Interviewer: An arginine on one of the target's helices sits among four antibody side chains. The target is an HPr domain-containing protein from Eubacteriales, and the binder is an antibody Fv.

The target sequence is: MSKKELVVGTSLVERPIAMLVQTAGRYASELHLQMDNKNINLKSIMGVISIGNLVGHDVVISADGPDEEEALEAIVEFLS

The starting design is: VH: QVQLQQSGPELVKPGASVKMSCKASGYTFTDYFLGWVKQRTGQGLEWIGEINPYNGRAYYNEKFKDKATLTADKSSNTAYMQLSSLTSEDSAVYFCARLTVTDTESIDYWGQGTTVTVSS VL: DIELTQSPASLSASVGETVTITCRASGNISNYLAWYQQKQGKSPQLLVYKASNLADGVPSRFSGSGSGTQYSLKINSLQPEDFGSYYCQHSSQGPPLTFGGGTKLEIK

The two are predicted to dock like this:
């Protein structure tokens, strides 16, 4: 399992939130976003939509699986 | 209106490479994955792969990972596919395709296709 | 990977008839299925997404249905412009995007 803490950047405002889910779906690893007391499966469109505004929040991204390093990098880049 | 304008037909020799283009207009190029589909004459559709034009990350069907290379130039709103080590099996029409920005990854717009003919 | 099996591979029908084309998935795709129409010499066009939703501008005589591993495209009251090839496509998250083998619809 690999993890990365980051502050969600303003580049997310410029892209559809569903594209985050599509990006996560390209990887075999489990992918989660933790914000406050929520832990969201990044492969679930309903989960991601339910969070609300992500921009400017501290989050922890976790990836667990055979491609976890590449998956983590892709999600962190999307959110930066 | 959304348009994907592909480059013209290519006549090439076996063993060569070819690079084709897909110029997008009428939408924000970096907001949609852009995919590529192969269709041999009288045959069905095959998915080659897709690219995220924002960051240049490409994702390939295993069958095509050693054949195709996908790139994108977000300053010109243009995606490219290069096919290497061409054989007669590569003779086909190649479409670029815009994936929807939903969890259902359907294709809502297609280019007109680029015909590649590989002949001795 | 999910394999899609379309049937029939070809069929002929008269204007005004109703036809049904089926698509069977090798595993549950939870309605993440699309249908495309391709007329001779043209690019494919989206007809149906997420199993049953008509794309913009698609006539209501087209309908999609199904769930799990079994899906169908139905065309009521065939028109001359409906001839061509039809493809299903799996679009669920995770597994690679794949197409069915196609169904060629010829008008008698």
């Amino acid at each position: 399992m690999s993890k990365k803490e980051l502050v969600v950047g303003t580049s997310l405002v410029e892209r559809p939130i569903a594209m985050l889910v599509q990006t996560a779906g390209r990887y075999a690893s489990e992918l989660h976003l933790q914000m406050d007391n929520k832990n969201i499966n990044l492969k679930s469109i309903m989960g991601v939509i339910s969070i609300g505004n992500l921009v400017g929040h501290d989050v922890v991204i976790s990836a667990d699986g055979p491609d976890e390093e590449e998956a983590l990098e892709a999600i962190v880049e999307f959110l930066s | 209106q959304v348009q994907l304008q592909q480059s013209g037909p290519e006549l090439v020799k076996p063993g060569a490479s070819v690079k084709m283009s897909c110029k997008a207009s009428g939408y924000t190029f970096t907001d949609y994955f852009l995919g590529w589909v192969k269709q041999r004459t009288g045959q069905g559709l095959e998915w080659i792969g897709e690219i995220n034009p924002y960051n240049g990350r490409a994702y390939y069907n295993e069958k095509f990972k050693d054949k195709a290379t996908l790139t994108a130039d977000k300053s010109s709103n243009t995606a490219y596919m290069q096919l290497s080590s061409l054989t007669s099996e590569d003779s086909a029409v190649y479409f670029c395709a815009r994936l929807t920005v939903t969890d259902t990854e359907s294709i809502d717009y297609w280019g007109q296709g680029t015909t590649v003919t590989v002949s001795s | 990977d999910i394999e899609l099996t379309q049937s029939p591979a070809s069929l002929s029908a008269s204007v005004g008839e109703t036809v049904t084309i089926t698509c069977r998935a090798s595993g549950n795709i939870s309605n993440y299925l699309a249908w495309y129409q391709q007329k001779q010499g043209k690019s494919p066009q989206l007809l149906v997404y997420k199993a049953s939703n008509l794309a913009d501008g698609v006539p209501s005589r087209f309908s999609g249905s199904g769930s799990g591993t079994q899906y169908s495209l139905k065309i009521n009251s065939l028109q001359p412009e409906d001839f061509g090839s039809y493809y299903c496509q799996h679009s669920s998250q995770g597994p690679p995007l794949t197409f069915g083998g196609g169904t060629k619809l010829e008008i008698k």

How do they meet?

Designer: Every structure and binding outcome here is a computer prediction, with designs compared by a modelled score and nothing measured. Numbering is sequential along each chain; HC and LC mark the antibody's heavy and light chains, and unprefixed residues are the target's.

That arginine is R26. It forms salt bridges with HC E50 and HC E105, while HC F33 and HC Y59 lie against it. Elsewhere, the heavy chain reaches R15, P16, M19, Q22 and the acidic pair E73 and E77.

Interviewer: How does the first candidate fare, with HC Y54→T and HC Y59→N in CDR-H2?

Designer: It is far inferior to the start by the score. HC Y54 originally rests on R15, while HC Y59 lies against R26 and Y27 and hydrogen-bonds to Y27. Small polar replacements probably cannot cover those surfaces, though the candidate has no reliable pose to confirm this.

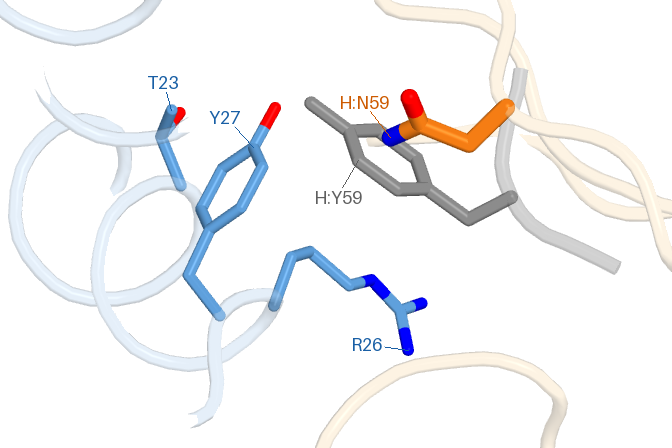
HC Y59→N beside T23, R26 and Y27, with the old side chain gray, the new one orange and target residues blue. Throughout, dashed lines are the polar contacts of just the one model drawn; the discussion ignores those that don't recur across predictions.

Interviewer: What about HC Y59→K with LC Q93→L in CDR-L3?

Designer: Far inferior by the score again, and its placement is uncertain. LC Q93 only grazes V21 and K43 in the start. Lysine would put a positive charge beside R26 in place of a ring, a plausible cost, but the two substitutions cannot be separated.

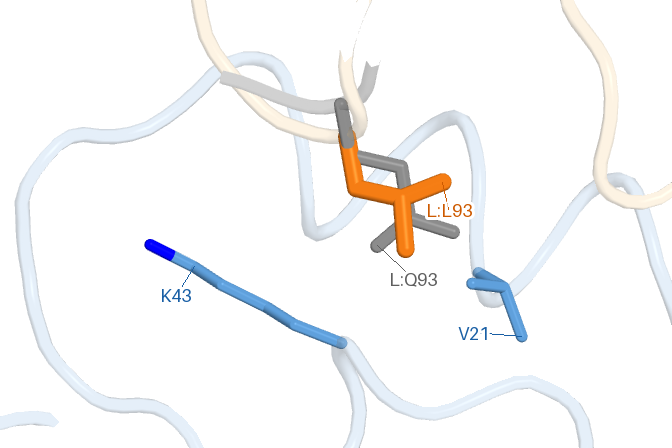
LC Q93→L near V21 and K43, with the candidate overlaid on the earlier pose.

Interviewer: And HC R57→H in CDR-H2 with HC L99→F in CDR-H3?

Designer: By the score, that pair is inferior. HC R57 forms salt bridges with E73 and E77 and touches A74, whereas HC L99 hardly reaches R26. The new contacts are unresolved, but histidine, shorter and mostly neutral, seems a poor partner for those acids.

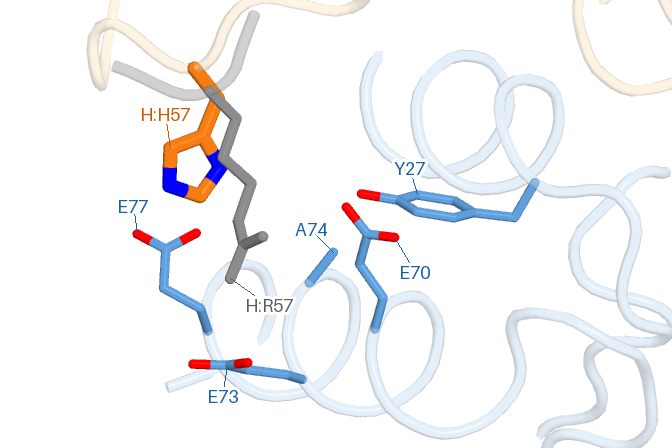
HC R57→H with Y27, E70, E73, A74 and E77.

Interviewer: What happens with HC Y59→R and LC G94→S?

Designer: The candidate is far inferior by the score, with no dependable pose. Arginine would replace the ring's contacts with a like charge next to R26. LC G94, in CDR-L3, shares a backbone hydrogen bond with G25, and whether serine keeps it is unknown.

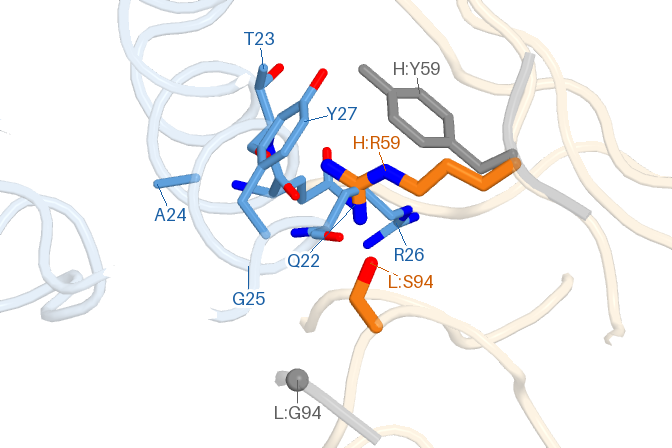
HC Y59→R and LC G94→S overlaid on the earlier pose, along target residues Q22 to Y27.

Interviewer: What does HC T102→Y do alone, in CDR-H3?

Designer: It leaves the design about level by the score, so the start remains the best design so far. A backbone hydrogen bond to Q22 gives way to a glancing contact with A18. The larger ring apparently finds little to settle against.

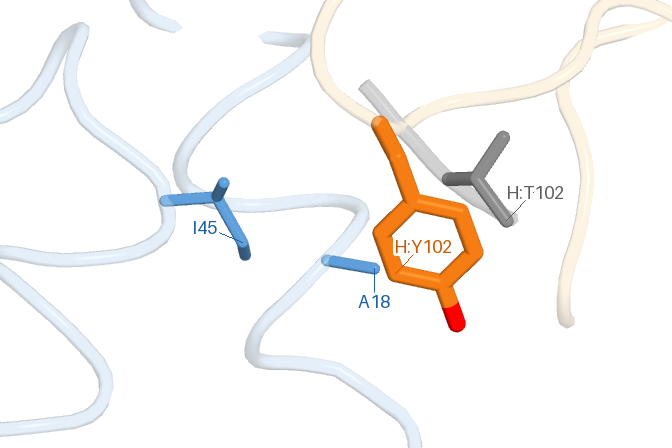
HC T102→Y near A18 and I45.

Interviewer: How about HC D31→G in CDR-H1 with HC Y54→L?

Designer: That is inferior by the score. Glycine removes the side chain touching P16, and leucine replaces the flat ring against R15 with a branched group. Either could loosen this edge of the interface, but the modelled complex is too uncertain to say.

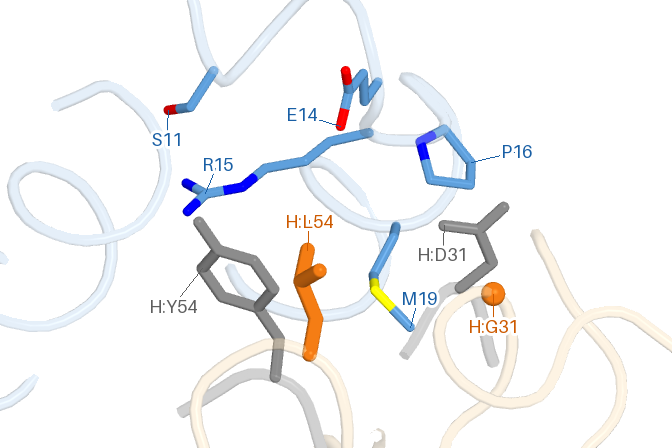
HC Y54→L and HC D31→G with S11, E14, R15, P16 and M19.

Interviewer: And two CDR-H1 substitutions, HC T30→S and HC F33→L?

Designer: Together they are far inferior by the score and give no trustworthy structure. HC T30 only brushes M19, while HC F33 presses against both M19 and R26. Losing that broad ring is the likelier cause, although it is not isolated.

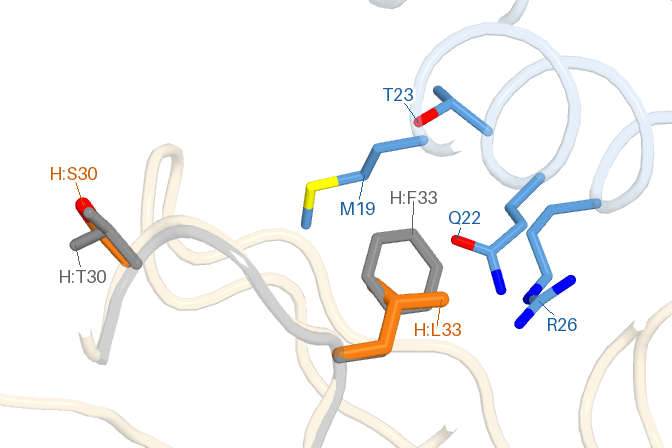
HC F33→L and HC T30→S overlaid on the earlier pose, near M19, Q22, T23 and R26.

Interviewer: What comes of HC Y59→E with HC T102→I?

Designer: A far inferior candidate by the score, with no clear placement. Glutamate could complement the charge of R26, but it lacks the ring that also meets Y27, so charge alone may not suffice. The fate of HC T102's backbone bond to Q22 is unknown.

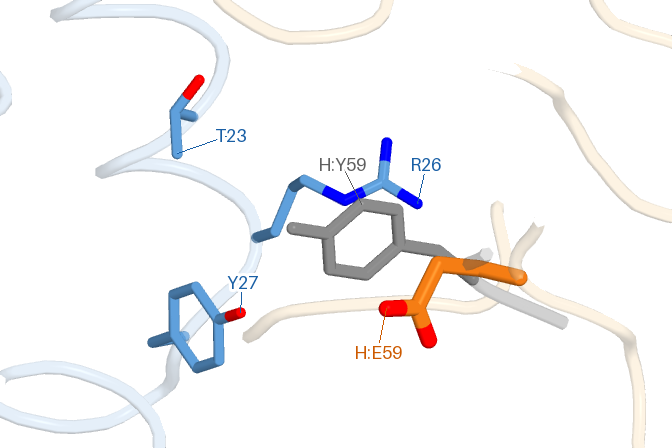
HC Y59→E beside T23, R26 and Y27.

Interviewer: Within CDR-H3, what about HC T102→M and HC E105→K?

Designer: By the score, this is far inferior. Both original residues contact Q22, and HC E105 also pairs with R26. No firm pose emerges, but lysine would be expected to turn that attraction into repulsion.

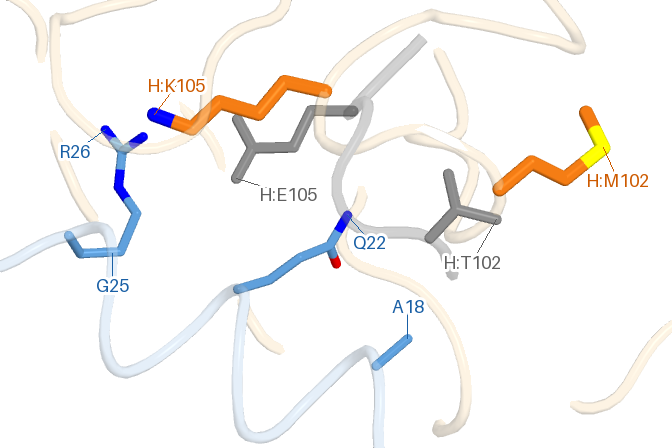
HC E105→K and HC T102→M with A18, Q22, G25 and R26.

Interviewer: How do HC F33→Y and HC D103→Y compare?

Designer: They come out far inferior by the score, with the new contacts undetermined. The added hydroxyl may fit badly where HC F33 meets M19 and R26. Alternatively, a bulky ring may disturb CDR-H3 where HC D103 touches I45.

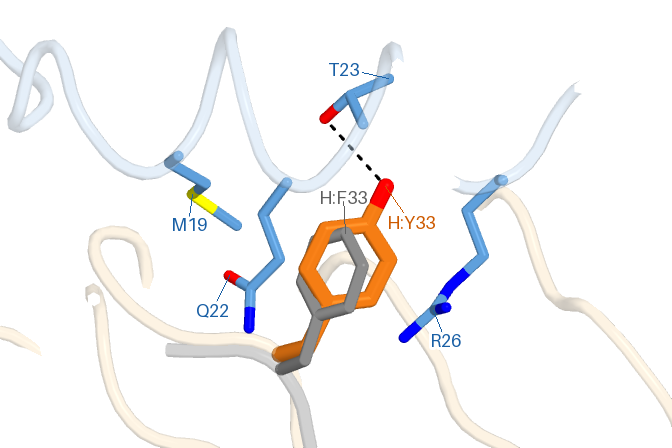
HC F33→Y among M19, Q22, T23 and R26.

Interviewer: And HC Y59→D with LC G94→Y?

Designer: Far inferior by the score, and not reliably placed. Aspartate gives up the ring against R26 and Y27, while tyrosine may crowd the backbone contact with G25. Neutral, positive and negative replacements of HC Y59 all accompany large losses, which suggests the ring matters, though each comes with a second substitution.

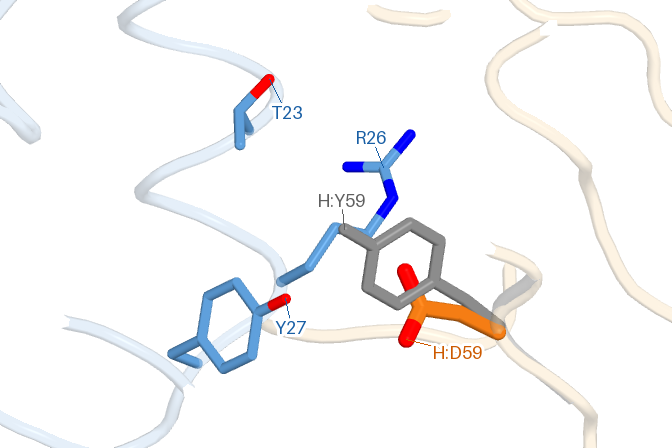
HC Y59→D overlaid on the earlier pose, beside T23, R26 and Y27.

Interviewer: What about HC D31→I with LC G94→E?

Designer: This candidate is superior by the score and becomes the best design so far. HC I31 still touches P16, and its hydrocarbon side chain plausibly suits proline better than a carboxylate does. LC E94 loses the bond to G25 and finds no lasting partner. Meanwhile, HC N52 gains contact with M19, HC Y54 meets E14, and HC D103 leaves I45. Neither substitution can take sole credit.

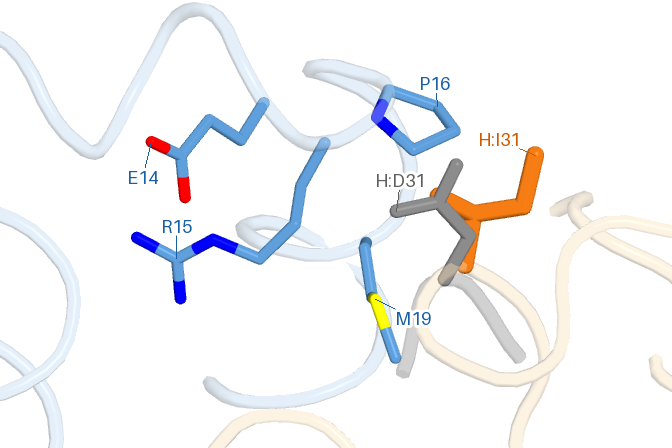
HC D31→I with E14, R15, P16 and M19.

Interviewer: With both carried forward, what does LC Q93→F do?

Designer: It is superior by the score, and it is kept. The glutamine only skims G25 in the preceding design, but phenylalanine settles against V21, Q22 and I45, and LC P95 now meets G25. Covering that largely nonpolar patch appears to outweigh losing HC Y54's packing against E14 and HC T102's backbone bond to Q22. Here the gain belongs to a single substitution.

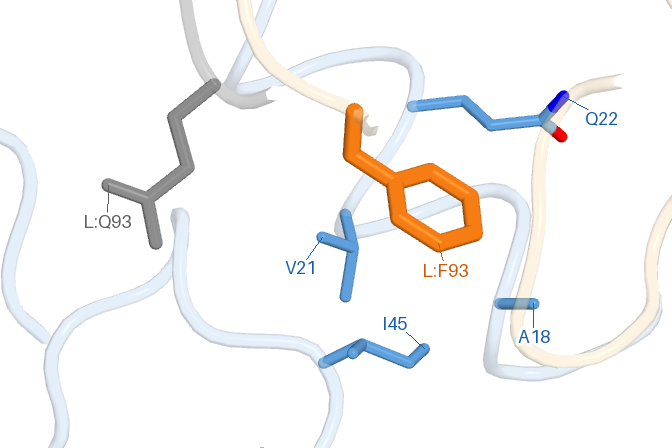
LC Q93→F near A18, V21, Q22 and I45, with the old binder overlaid on the new pose.

Interviewer: From there, how do HC F33→W and HC R57→Y fare?

Designer: They are far inferior by the score, leaving the pose in doubt. HC F33 now fits against M19, Q22 and R26, where tryptophan may be too large. HC R57 touches A74 and forms a salt bridge with E77, which tyrosine cannot make.

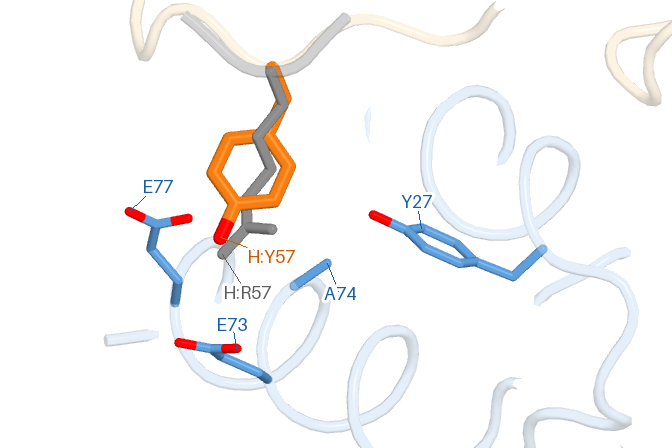
HC R57→Y overlaid on the earlier pose, with Y27, E73, A74 and E77.

Interviewer: And HC N55→D with HC R57→Q, both in CDR-H2?

Designer: The result is far inferior by the score. HC N55 by now scarcely reaches E77, while HC R57 pairs with it. Removing the positive charge and adding a negative one probably mismatches this acidic surface, though there is no credible structure to inspect.

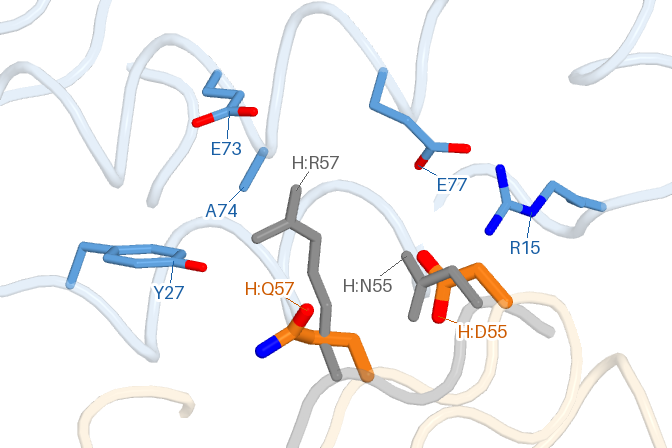
HC R57→Q and HC N55→D with R15, Y27, E73, A74 and E77.

Interviewer: What if HC N55→D comes with HC Y54→D?

Designer: That combination is superior by the score, and both are carried forward. HC D54 trades tyrosine's hydrogen bond to E14 and packing against R15 for a salt bridge with R15, while HC I31 loses a contact with R15. HC D55 lies near the like-charged E77, so its contacts explain no benefit. Keeping HC R57 may make that acid tolerable.

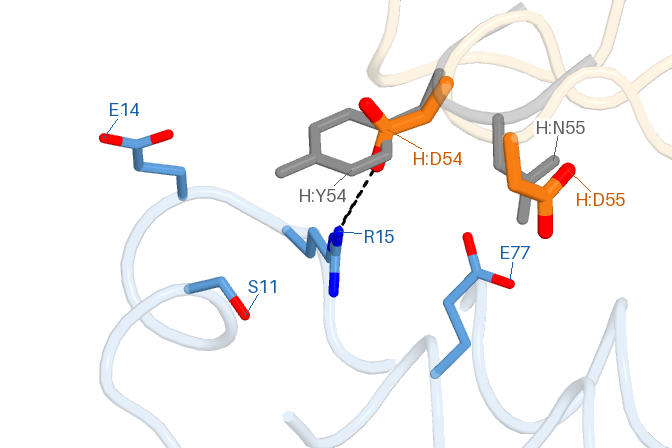
HC Y54→D and HC N55→D with S11, E14, R15 and E77.

Interviewer: What follows from HC I31→D and LC F93→Q, which restore starting residues?

Designer: By the score, the candidate is far inferior to the best design so far. HC D31 still touches P16, but LC Q93 leaves V21, Q22 and I45 to lie against K43 and hydrogen-bond to its backbone. That polar contact seems a poor exchange for the ring, consistent with phenylalanine's earlier gain, although losing isoleucine may contribute.

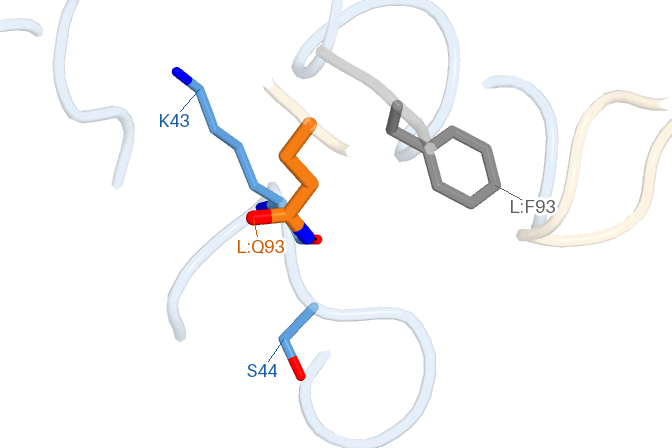
LC F93→Q near K43 and S44, with the old binder overlaid on the new pose.

Interviewer: And HC E50→D with HC D54→Y, in CDR-H2?

Designer: The pair is superior by the score and is kept. HC D50 holds the salt bridge to R26 with a shorter side chain. HC Y54 gives up the charge pairing with R15 but lies against E14 and R15 and hydrogen-bonds to E14, and HC I31 regains R15. Since both positions change, this does not establish that tyrosine beats aspartate.

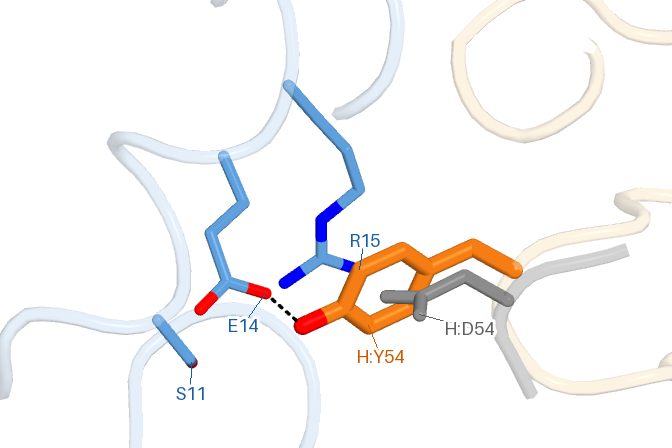
HC D54→Y with S11, E14 and R15.

Interviewer: Which design is best overall?

Designer: That last candidate, which is far superior to the start by the score and has a confidently predicted interface. It carries HC D31→I, HC E50→D, HC N55→D, LC Q93→F and LC G94→E.

Its sequence is: VH: QVQLQQSGPELVKPGASVKMSCKASGYTFTIYFLGWVKQRTGQGLEWIGDINPYDGRAYYNEKFKDKATLTADKSSNTAYMQLSSLTSEDSAVYFCARLTVTDTESIDYWGQGTTVTVSS VL: DIELTQSPASLSASVGETVTITCRASGNISNYLAWYQQKQGKSPQLLVYKASNLADGVPSRFSGSGSGTQYSLKINSLQPEDFGSYYCQHSSFEPPLTFGGGTKLEIK

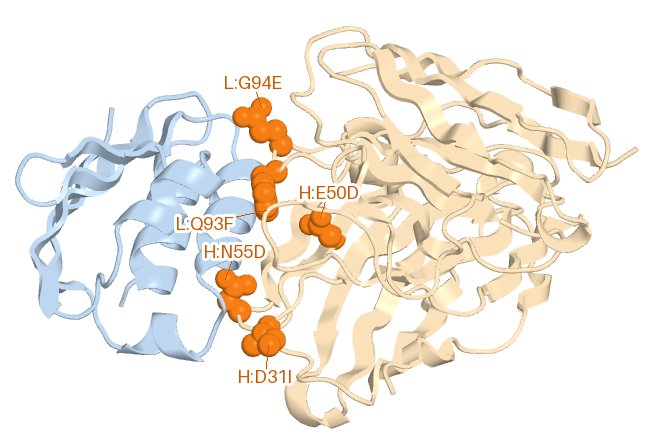
The final complex, with the target pale blue, the binder pale orange and side chains that differ from the start as orange spheres.

Interviewer: So what does this target want from a binder?

Designer: The predictions favor surrounding R26 with acids at HC positions 50 and 105 and the rings of HC F33 and HC Y59, while HC R57 supplies a positive charge for E77. They favor nonpolar cover from LC F93 over V21, Q22 and I45, the only gain traced to one substitution. At the other edge, isoleucine at HC position 31 appears to suit P16, and R15 accepts either tyrosine or aspartate at HC position 54.

They argue against replacing HC Y59 with a nonaromatic polar residue, resizing HC F33, removing HC R57's charge, or placing positive side chains near R26. Those cautions are inferences from paired substitutions, and whether any of these designs really binds is unknown.